Target, a DUF2691 domain-containing protein from Cytobacillus horneckiae (possibly a single domain of it): MISKAKYTLRLYGNEHFNDELSCLGWQLAKLLEGLKTVSEDYKWYVFDLYGTSEGGFNQYFLTNSNGLCEFFSIDTLIKSSKKIIQYETGVFVMFPKQAQLVMSFDEYPRTEEEEGMQIPKSIIEIRAFDFSYFEVYCNDEKFIKLILDYIKK

Starting minibinder, 71 residues: MVVRIRPLSPREREILFRIRGRRFTARVRESDDGSSPRISVRADDGDLSLAPFLIDFSYQYWLRRRNRRRR

Backbone model:
Amino acid sequence: MISKAKYTLRLYGNEHFNDELSCLGWQLAKLLEGLKTVSEDYKWYVFDLYGTSEGGFNQYFLTNSNGLCEFFSIDTLIKSSKKIIQYETGVFVMFPKQAQLVMSFDEYPRTEEEEGMQIPKSIIEIRAFDFSYFEVYCNDEKFIKLILDYIKK
Amino acid sequence: MVVRIRPLSPREREILFRIRGRRFTARVRESDDGSSPRISVRADDGDLSLAPFLIDFSYQYWLRRRNRRRR
């Protein structure tokens, strides 16, 4: 079940990254670097991932024994994103580090769903839409400010 | 192979290929009702021997877009 988020931010390559292309791997990495200051308390999950890379996505986005693509550190997600050329789809979820995520395969988030956060207890959801833009959903304005202040640099 | 996609409009995408140093471009334009694509391909050096591959790649991308909208 999708919960409405208080804040939504849409990001385009030309408007926010000084690039004619959107959804580039380095663009997501840069947006995530803006969140490093709050990163100690959170881990990340990735779902519905498709796009272009020089290898395959599997080597950069490994699934664990529970079938989830989990990054305990934002730094490793940033490194993996820098290896991606461009995202076609993807759902990137910031989740409390101390909590356990349990879900069956039929509950996995999809990119082309209505706006909002698809996972209970998630703090931020970022989606990559069809090589065209990212959207960020959250309930705390500080995350929007961190992202925007960083990518303006 | 390196592939980048530039959205030109909601119904049109430009696909930029680099394959072994050679550059190719495909344009994928969706029909008004979204039922079919129109695909054209171009090679910077004029050699279109890879055209069937480039067309199929572009068509599969369009199919993925259409299938996502059906949800």

The site combined target strand residues, including Tyr50, Thr52, Ile85, Gln86 and Glu88, with loops carrying hydrophobic Leu21 and Phe131 and acidic Glu20, Glu112 and Asp130. The starting binder met it mainly with its first strand and an arginine-rich helix. All structures and binding effects here were computed and would need experiments to confirm them.

The first design made the replacement R4K, in the binder's first strand, and its predicted hold on the target was tighter. Arg4 had rested against the target's Leu21 and Ile85, whereas Lys4 only grazed Glu20 and Leu21. The binder shifted, bringing its Val2 onto Leu21 and its Val3 onto Phe131, while the backbone hydrogen bond of Val3 moved from the target's Thr52 to Gln86. The benefit probably came from this reseating of the strand. The design became the running best.

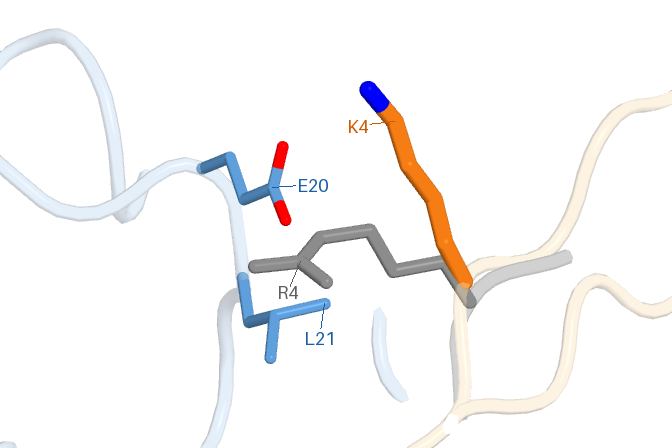
R4K near the target's Glu20 and Leu21, with the old side chain gray, the new one orange and target residues blue. In every panel, a dashed line is a polar contact in that particular model; some don't hold up in repeat predictions, and the text doesn't count them.

The V3I variant brought no predicted gain or loss in binding. Like valine, the binder's Ile3 made a backbone hydrogen bond to the target's Gln86 and lay against Phe131. Both side chains are hydrophobic and suit strands, and the extra carbon found no new partner. The running best kept Val3.

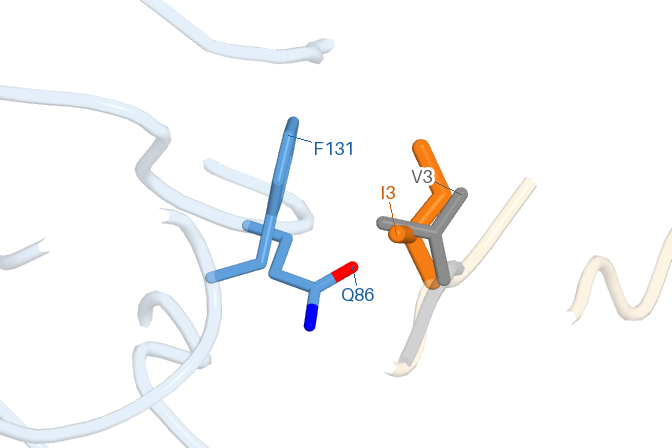
V3I beside the target's Gln86 and Phe131.

When the binder took on M1F, R23Q, R65L and R71K, its modelled engagement was severely impaired. Leu65, in the helix, could not keep the salt bridge from Arg65 to the target's Asp130. Positions 23 and 71 lost faint contacts with the target's Glu20 and Glu112, and Phe1 stayed as peripheral as methionine. The broken bridge was a plausible cause, though no replacement was tested alone.

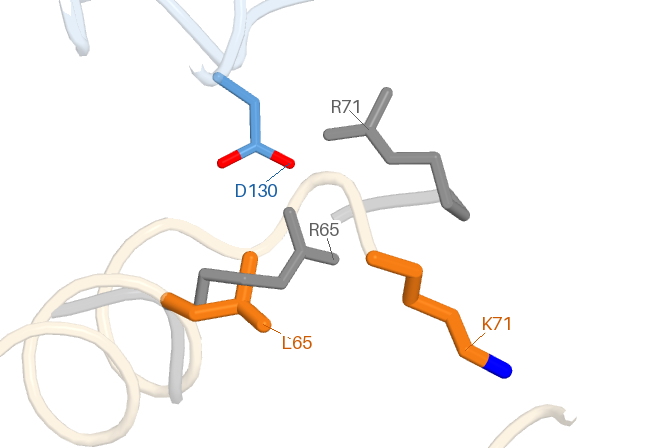
R65L and R71K, with the target's Asp130.

With V2L, in the first strand, the predicted hold was neither tighter nor looser. Leucine took over valine's hydrophobic contact with the target's Leu21. The binder's Lys4 also settled against Leu21, and its Arg68 formed a salt bridge with Glu112, but these additions did not displace the running best.

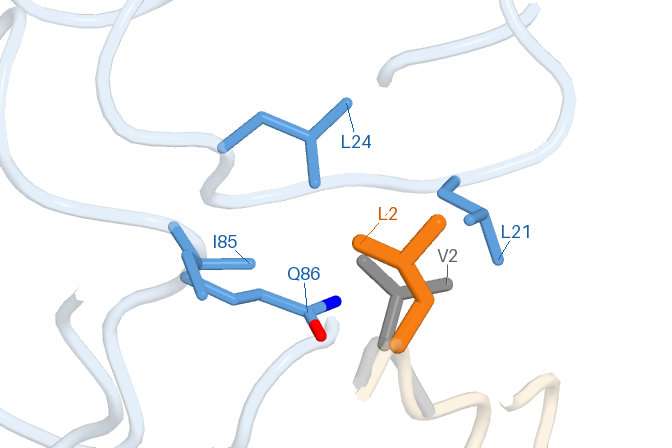
V2L among the target's Leu21, Leu24, Ile85 and Gln86.

The M1Y variant was predicted to bind far worse and was dropped. Methionine, at the binder's N-terminus, had only brushed the target's Thr52 and Ile85, while the tyrosine ring leaned on Thr52. The contacts did not explain the loss, although the earlier design with Phe1 had also fared badly.

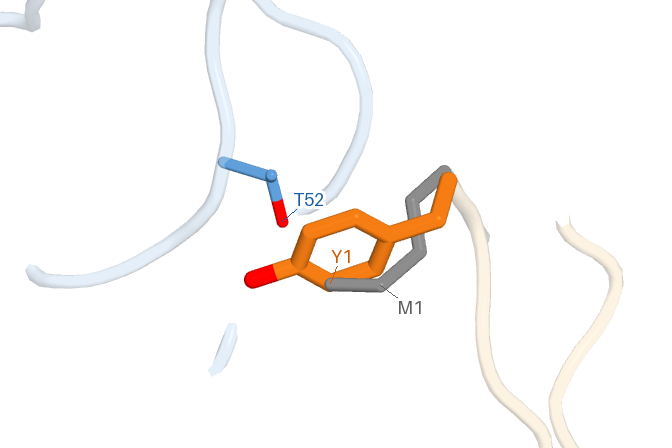
M1Y next to the target's Thr52.

Taking on I5V, R18V, R64Y and R68N greatly weakened the binder's predicted engagement. Arg18, in the second strand, had formed a salt bridge with the target's Glu20, and the helix residues Arg64 and Arg68 with Glu88. Their neutral replacements lost those bridges, and Tyr64 also lacked arginine's hydrogen bond to the target's Tyr50. Val5 stayed on Phe131 and made a backbone hydrogen bond to Gln86, but the pose shifted and the binder's Tyr61 left Glu88. Loosening the helix from Glu88 may have been the main cost.

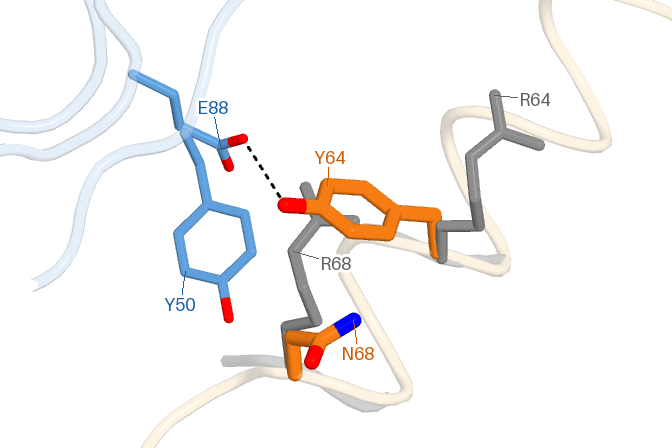
R64Y and R68N, with the target's Tyr50 and Glu88.

The next design combined V3N, I5R and R71K, and the computed hold was much looser. Val3 and Ile5 had both covered the target's Phe131. Asn3 had no lasting contact, and Arg5 made a backbone hydrogen bond to the target's Asn14 instead. In the shifted pose, the binder's Val2 left Leu21 and its Glu14 came near the like-charged Glu20, though Lys71 found a salt bridge with Glu113. Polar side chains probably made poor cover for the phenylalanine ring.

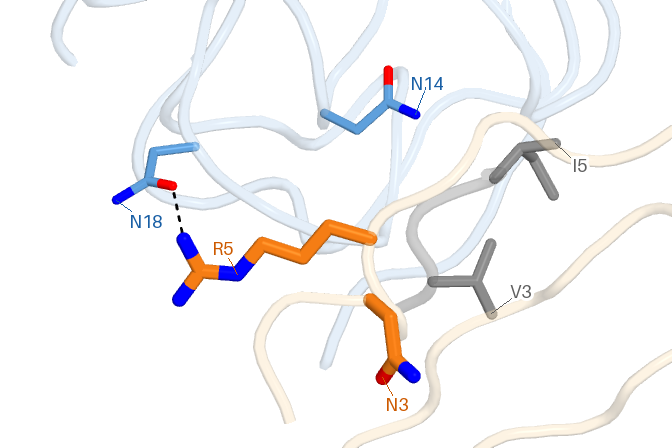
V3N and I5R, with the target's Asn14 and Asn18.

The variant with V2L, V3I and P37V was predicted to bind better and became the running best. Leu2 kept the contact with the target's Leu21, and Ile3 those with Gln86 and Phe131. Position 37, in the fourth strand, lay off the interface before and after. The binder's Arg68 gained a salt bridge with Glu112, but that had also happened with V2L alone. Since V2L and V3I had each been neutral, the gain may have come from their combination or from an effect of Val37 on the binder's fold.

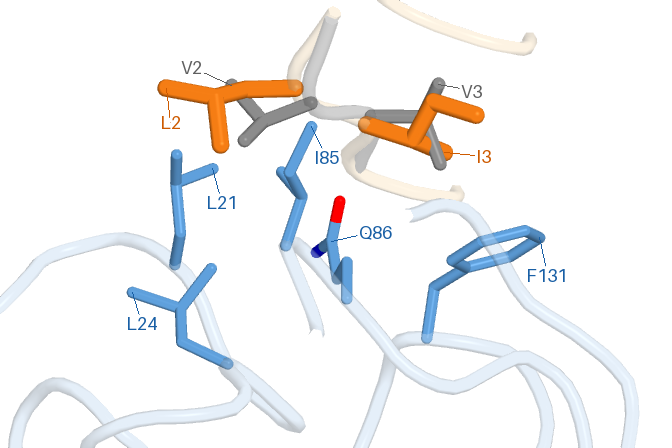
V2L and V3I, with the target's Leu21, Ile85, Gln86 and Phe131.

Once the binder took on I3Q, Y61G, R64S and R71Y, its expected engagement fell sharply. Gln3 gave up the target's Gln86 and Phe131 and merely skimmed Thr52 and Ile85. In the helix, glycine removed the Tyr61 ring that had lain across Glu88, Asp130 and Phe131, and Ser64 reached neither Tyr50 nor Glu88. Tyr71 lost arginine's contact with the target's Arg110. The binder adopted a different pose, probably because strand and helix lost their footing together.

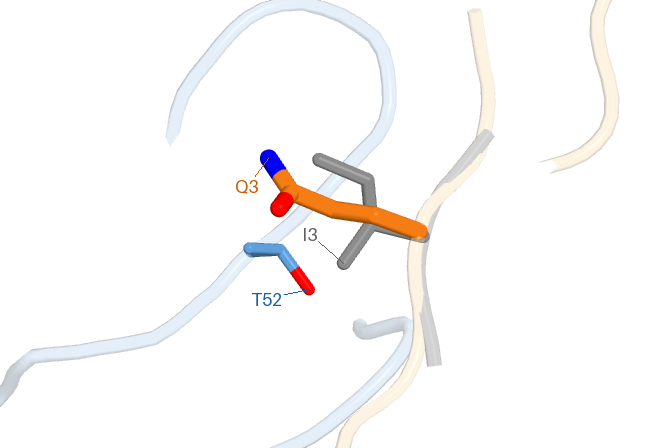
I3Q near the target's Thr52.

With I3R alone, the predicted hold was far looser. Arg3 lay against the target's Thr52 in place of Gln86 and Phe131. The pose shifted: the backbone hydrogen bond to Gln86 passed to the binder's Ile5, its Leu2 left Leu21, and its Arg18 lost Glu20. A long, charged side chain apparently could not take the hydrophobic spot beside Phe131, even on a broadly acidic site.

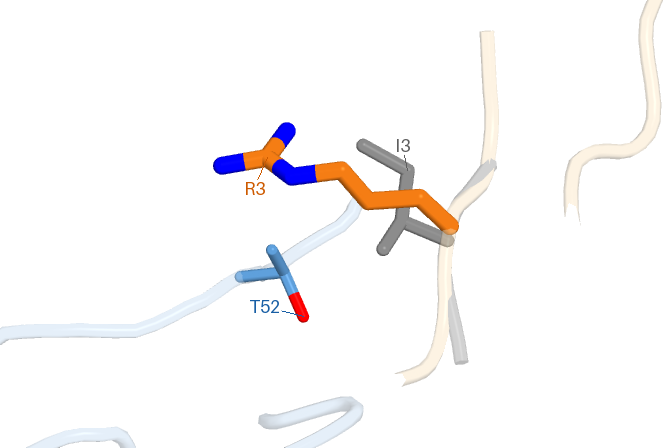
I3R beside the target's Thr52.

The variant with I5P, R18I, N67A and R68I was predicted to bind better and was kept as the running best. Pro5 sat against the target's Asp130 and Phe131, as isoleucine had. Ile18 traded a salt bridge with Glu20 for hydrophobic contact with Leu21, while Glu20 gained a salt bridge from the binder's Arg23 and, through its backbone, a hydrogen bond from Lys4. Ile68 gave up the bridges to Glu88 and Glu112 but still lay against Glu112, and position 67 remained off the interface. No single replacement could be credited, but Arg18 and Arg68 were evidently dispensable in this combination.

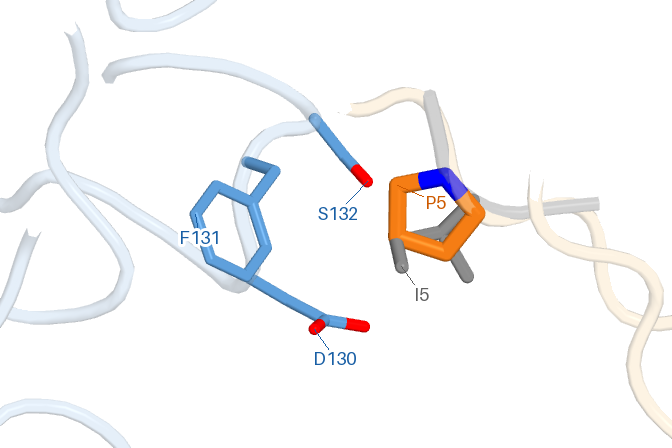
I5P with the target's Asp130, Phe131 and Ser132.

When this new running best took on I3R, predicted engagement was severely impaired. Ile3 had held the first strand against the target's Gln86 and Phe131, and with arginine no reliable binding pose emerged. There were thus no new contacts to interpret, but the result again suggested a need for a hydrophobic residue here.

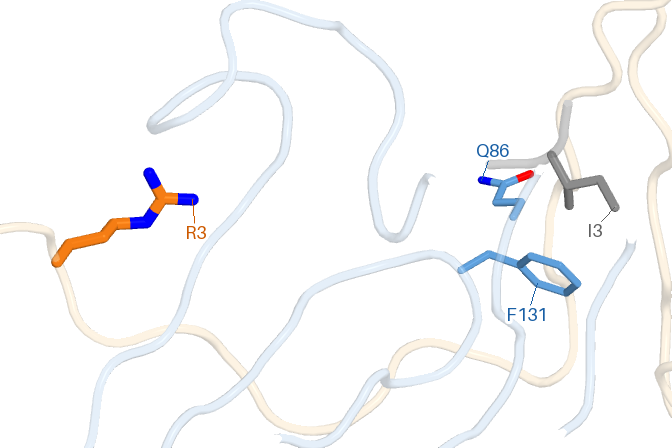
I3R overlaid on the earlier design's pose, with the target's Gln86 and Phe131.

The replacement Y61F, in the helix, made the computed hold much looser. Phenylalanine kept the ring's contacts with the target's Glu88, Asp130 and Phe131 but lacked the hydroxyl that had hydrogen-bonded to Asp130. The binder's Pro5 and Arg13 also lost their contacts with Asp130, suggesting that the hydroxyl helped organize the interface around this aspartate.

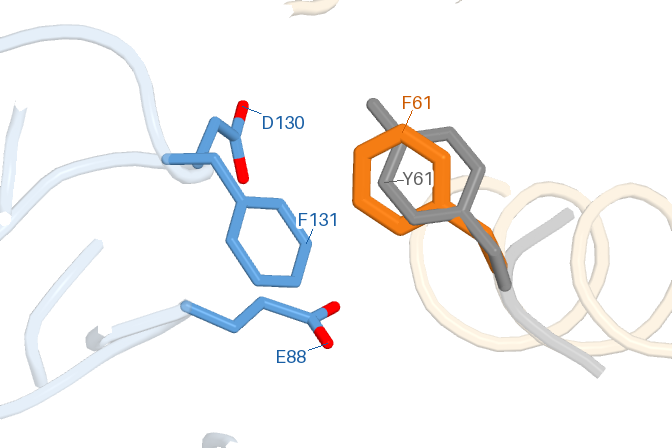
Y61F among the target's Glu88, Asp130 and Phe131.

The variant with R23K, R64Q and R71M was predicted to bind far worse and was set aside. Lys23, in the third strand, retained the charge but not the salt bridge with the target's Glu20. Gln64 lost Tyr50 and hardly reached Glu88, and Met71 left the target's Arg110. The binder's Ile18 also came off Leu21, and its Tyr61 off Glu88. Arginine's reach and broad charged tip probably mattered at 23, 64 or both.

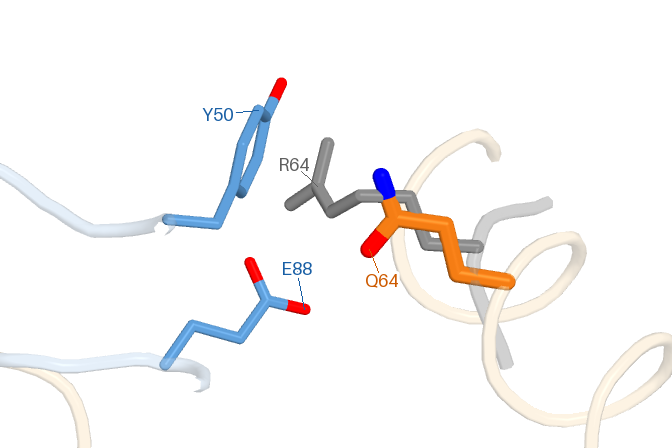
R64Q with the target's Tyr50 and Glu88.

When the binder took on I68D, near the end of the helix, its modelled engagement was impaired. Aspartate still touched the target's Glu112 but put a negative charge beside it, where isoleucine had been neutral. The binder's Arg65 also switched a salt bridge from Glu112 to Glu88. Repulsion between the acids was the likely cause of the loss.

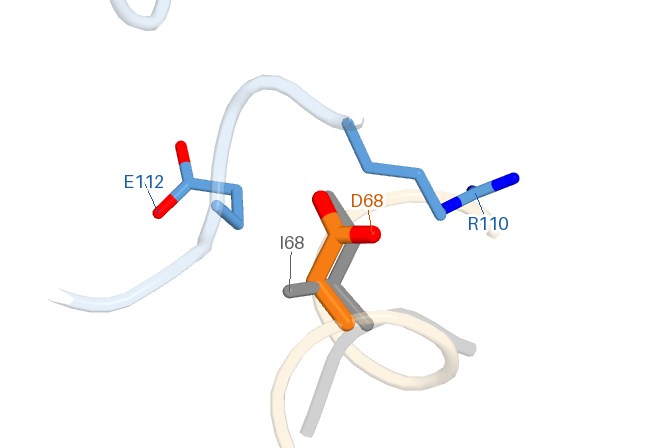
I68D near the target's Arg110 and Glu112.

With L2I, the predicted hold was far looser. Isoleucine lay against the target's Leu21 just as leucine had, so the contacts offered no explanation. Branching near the backbone was not a sufficient reason either, since valine shares that feature and had earlier matched leucine.

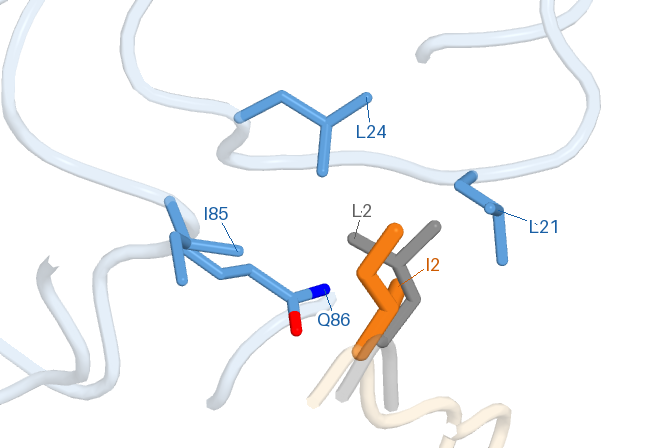
L2I among the target's Leu21, Leu24, Ile85 and Gln86.

The variant with L2Q, I3R, R23Y and R64V was predicted to bind much worse, and no dependable pose was found. It replaced the hydrophobic partners of the target's Leu21 and Phe131 at positions 2 and 3, along with the arginines paired with Glu20 and Glu88. I3R alone had already unseated this binder, so little could be learned about the other replacements.

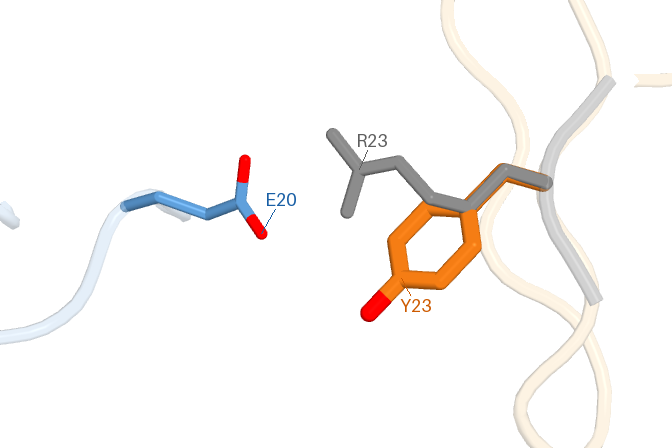
R23Y overlaid on the earlier design's pose, with the target's Glu20.

Taking on Y61I weakened the binder's predicted engagement. Isoleucine kept contact with the target's Glu88 and Phe131 but lost Asp130. The binder's Arg64 also lost its hydrogen bond to Tyr50, while its Phe57 came onto Thr52. As with Phe61, the missing hydroxyl was a likely cause, though it was unclear why isoleucine cost less than phenylalanine.

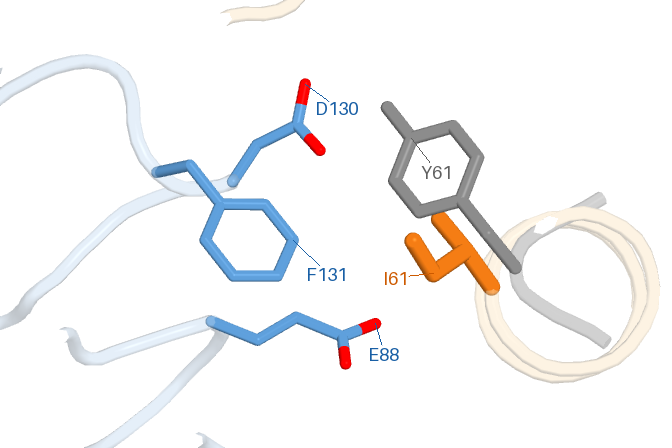
Y61I among the target's Glu88, Asp130 and Phe131.

The best design overall carried V2L, V3I, R4K, I5P, R18I, P37V, N67A and R68I. It was predicted to bind far better than the start, with a confidently modelled interface.

Final binder: MLIKPRPLSPREREILFIIRGRRFTARVRESDDGSSVRISVRADDGDLSLAPFLIDFSYQYWLRRRAIRRR

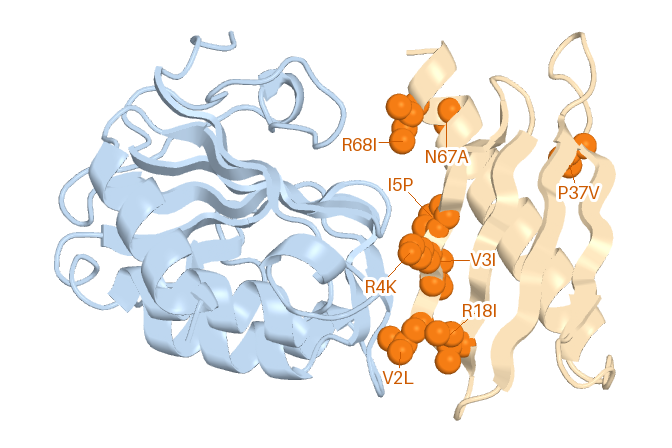
The final complex, with the target pale blue, the binder pale orange and side chains that differ from the start as orange spheres.

The predictions favored a binder with a largely hydrophobic first strand: leucine or valine at 2 against the target's Leu21, isoleucine or valine at 3 against Phe131 with a backbone hydrogen bond to Gln86, and proline or isoleucine at 5. Lysine was preferred to arginine at 4, and Ile18 added cover on Leu21. In the helix, they favored Tyr61, with its ring on the target's Phe131 and its hydroxyl on Asp130. The best design also paired arginines with the target's acids: Arg13 with Asp130, Arg23 with Glu20, Arg64 with Glu88, and Arg65 with Glu112 and Asp130, although none was replaced on its own. The predictions argued against polar or charged residues at binder position 3, an aromatic ring at 1, isoleucine at 2, losing the hydroxyl at 61, and an acid at 68 beside the target's Glu112.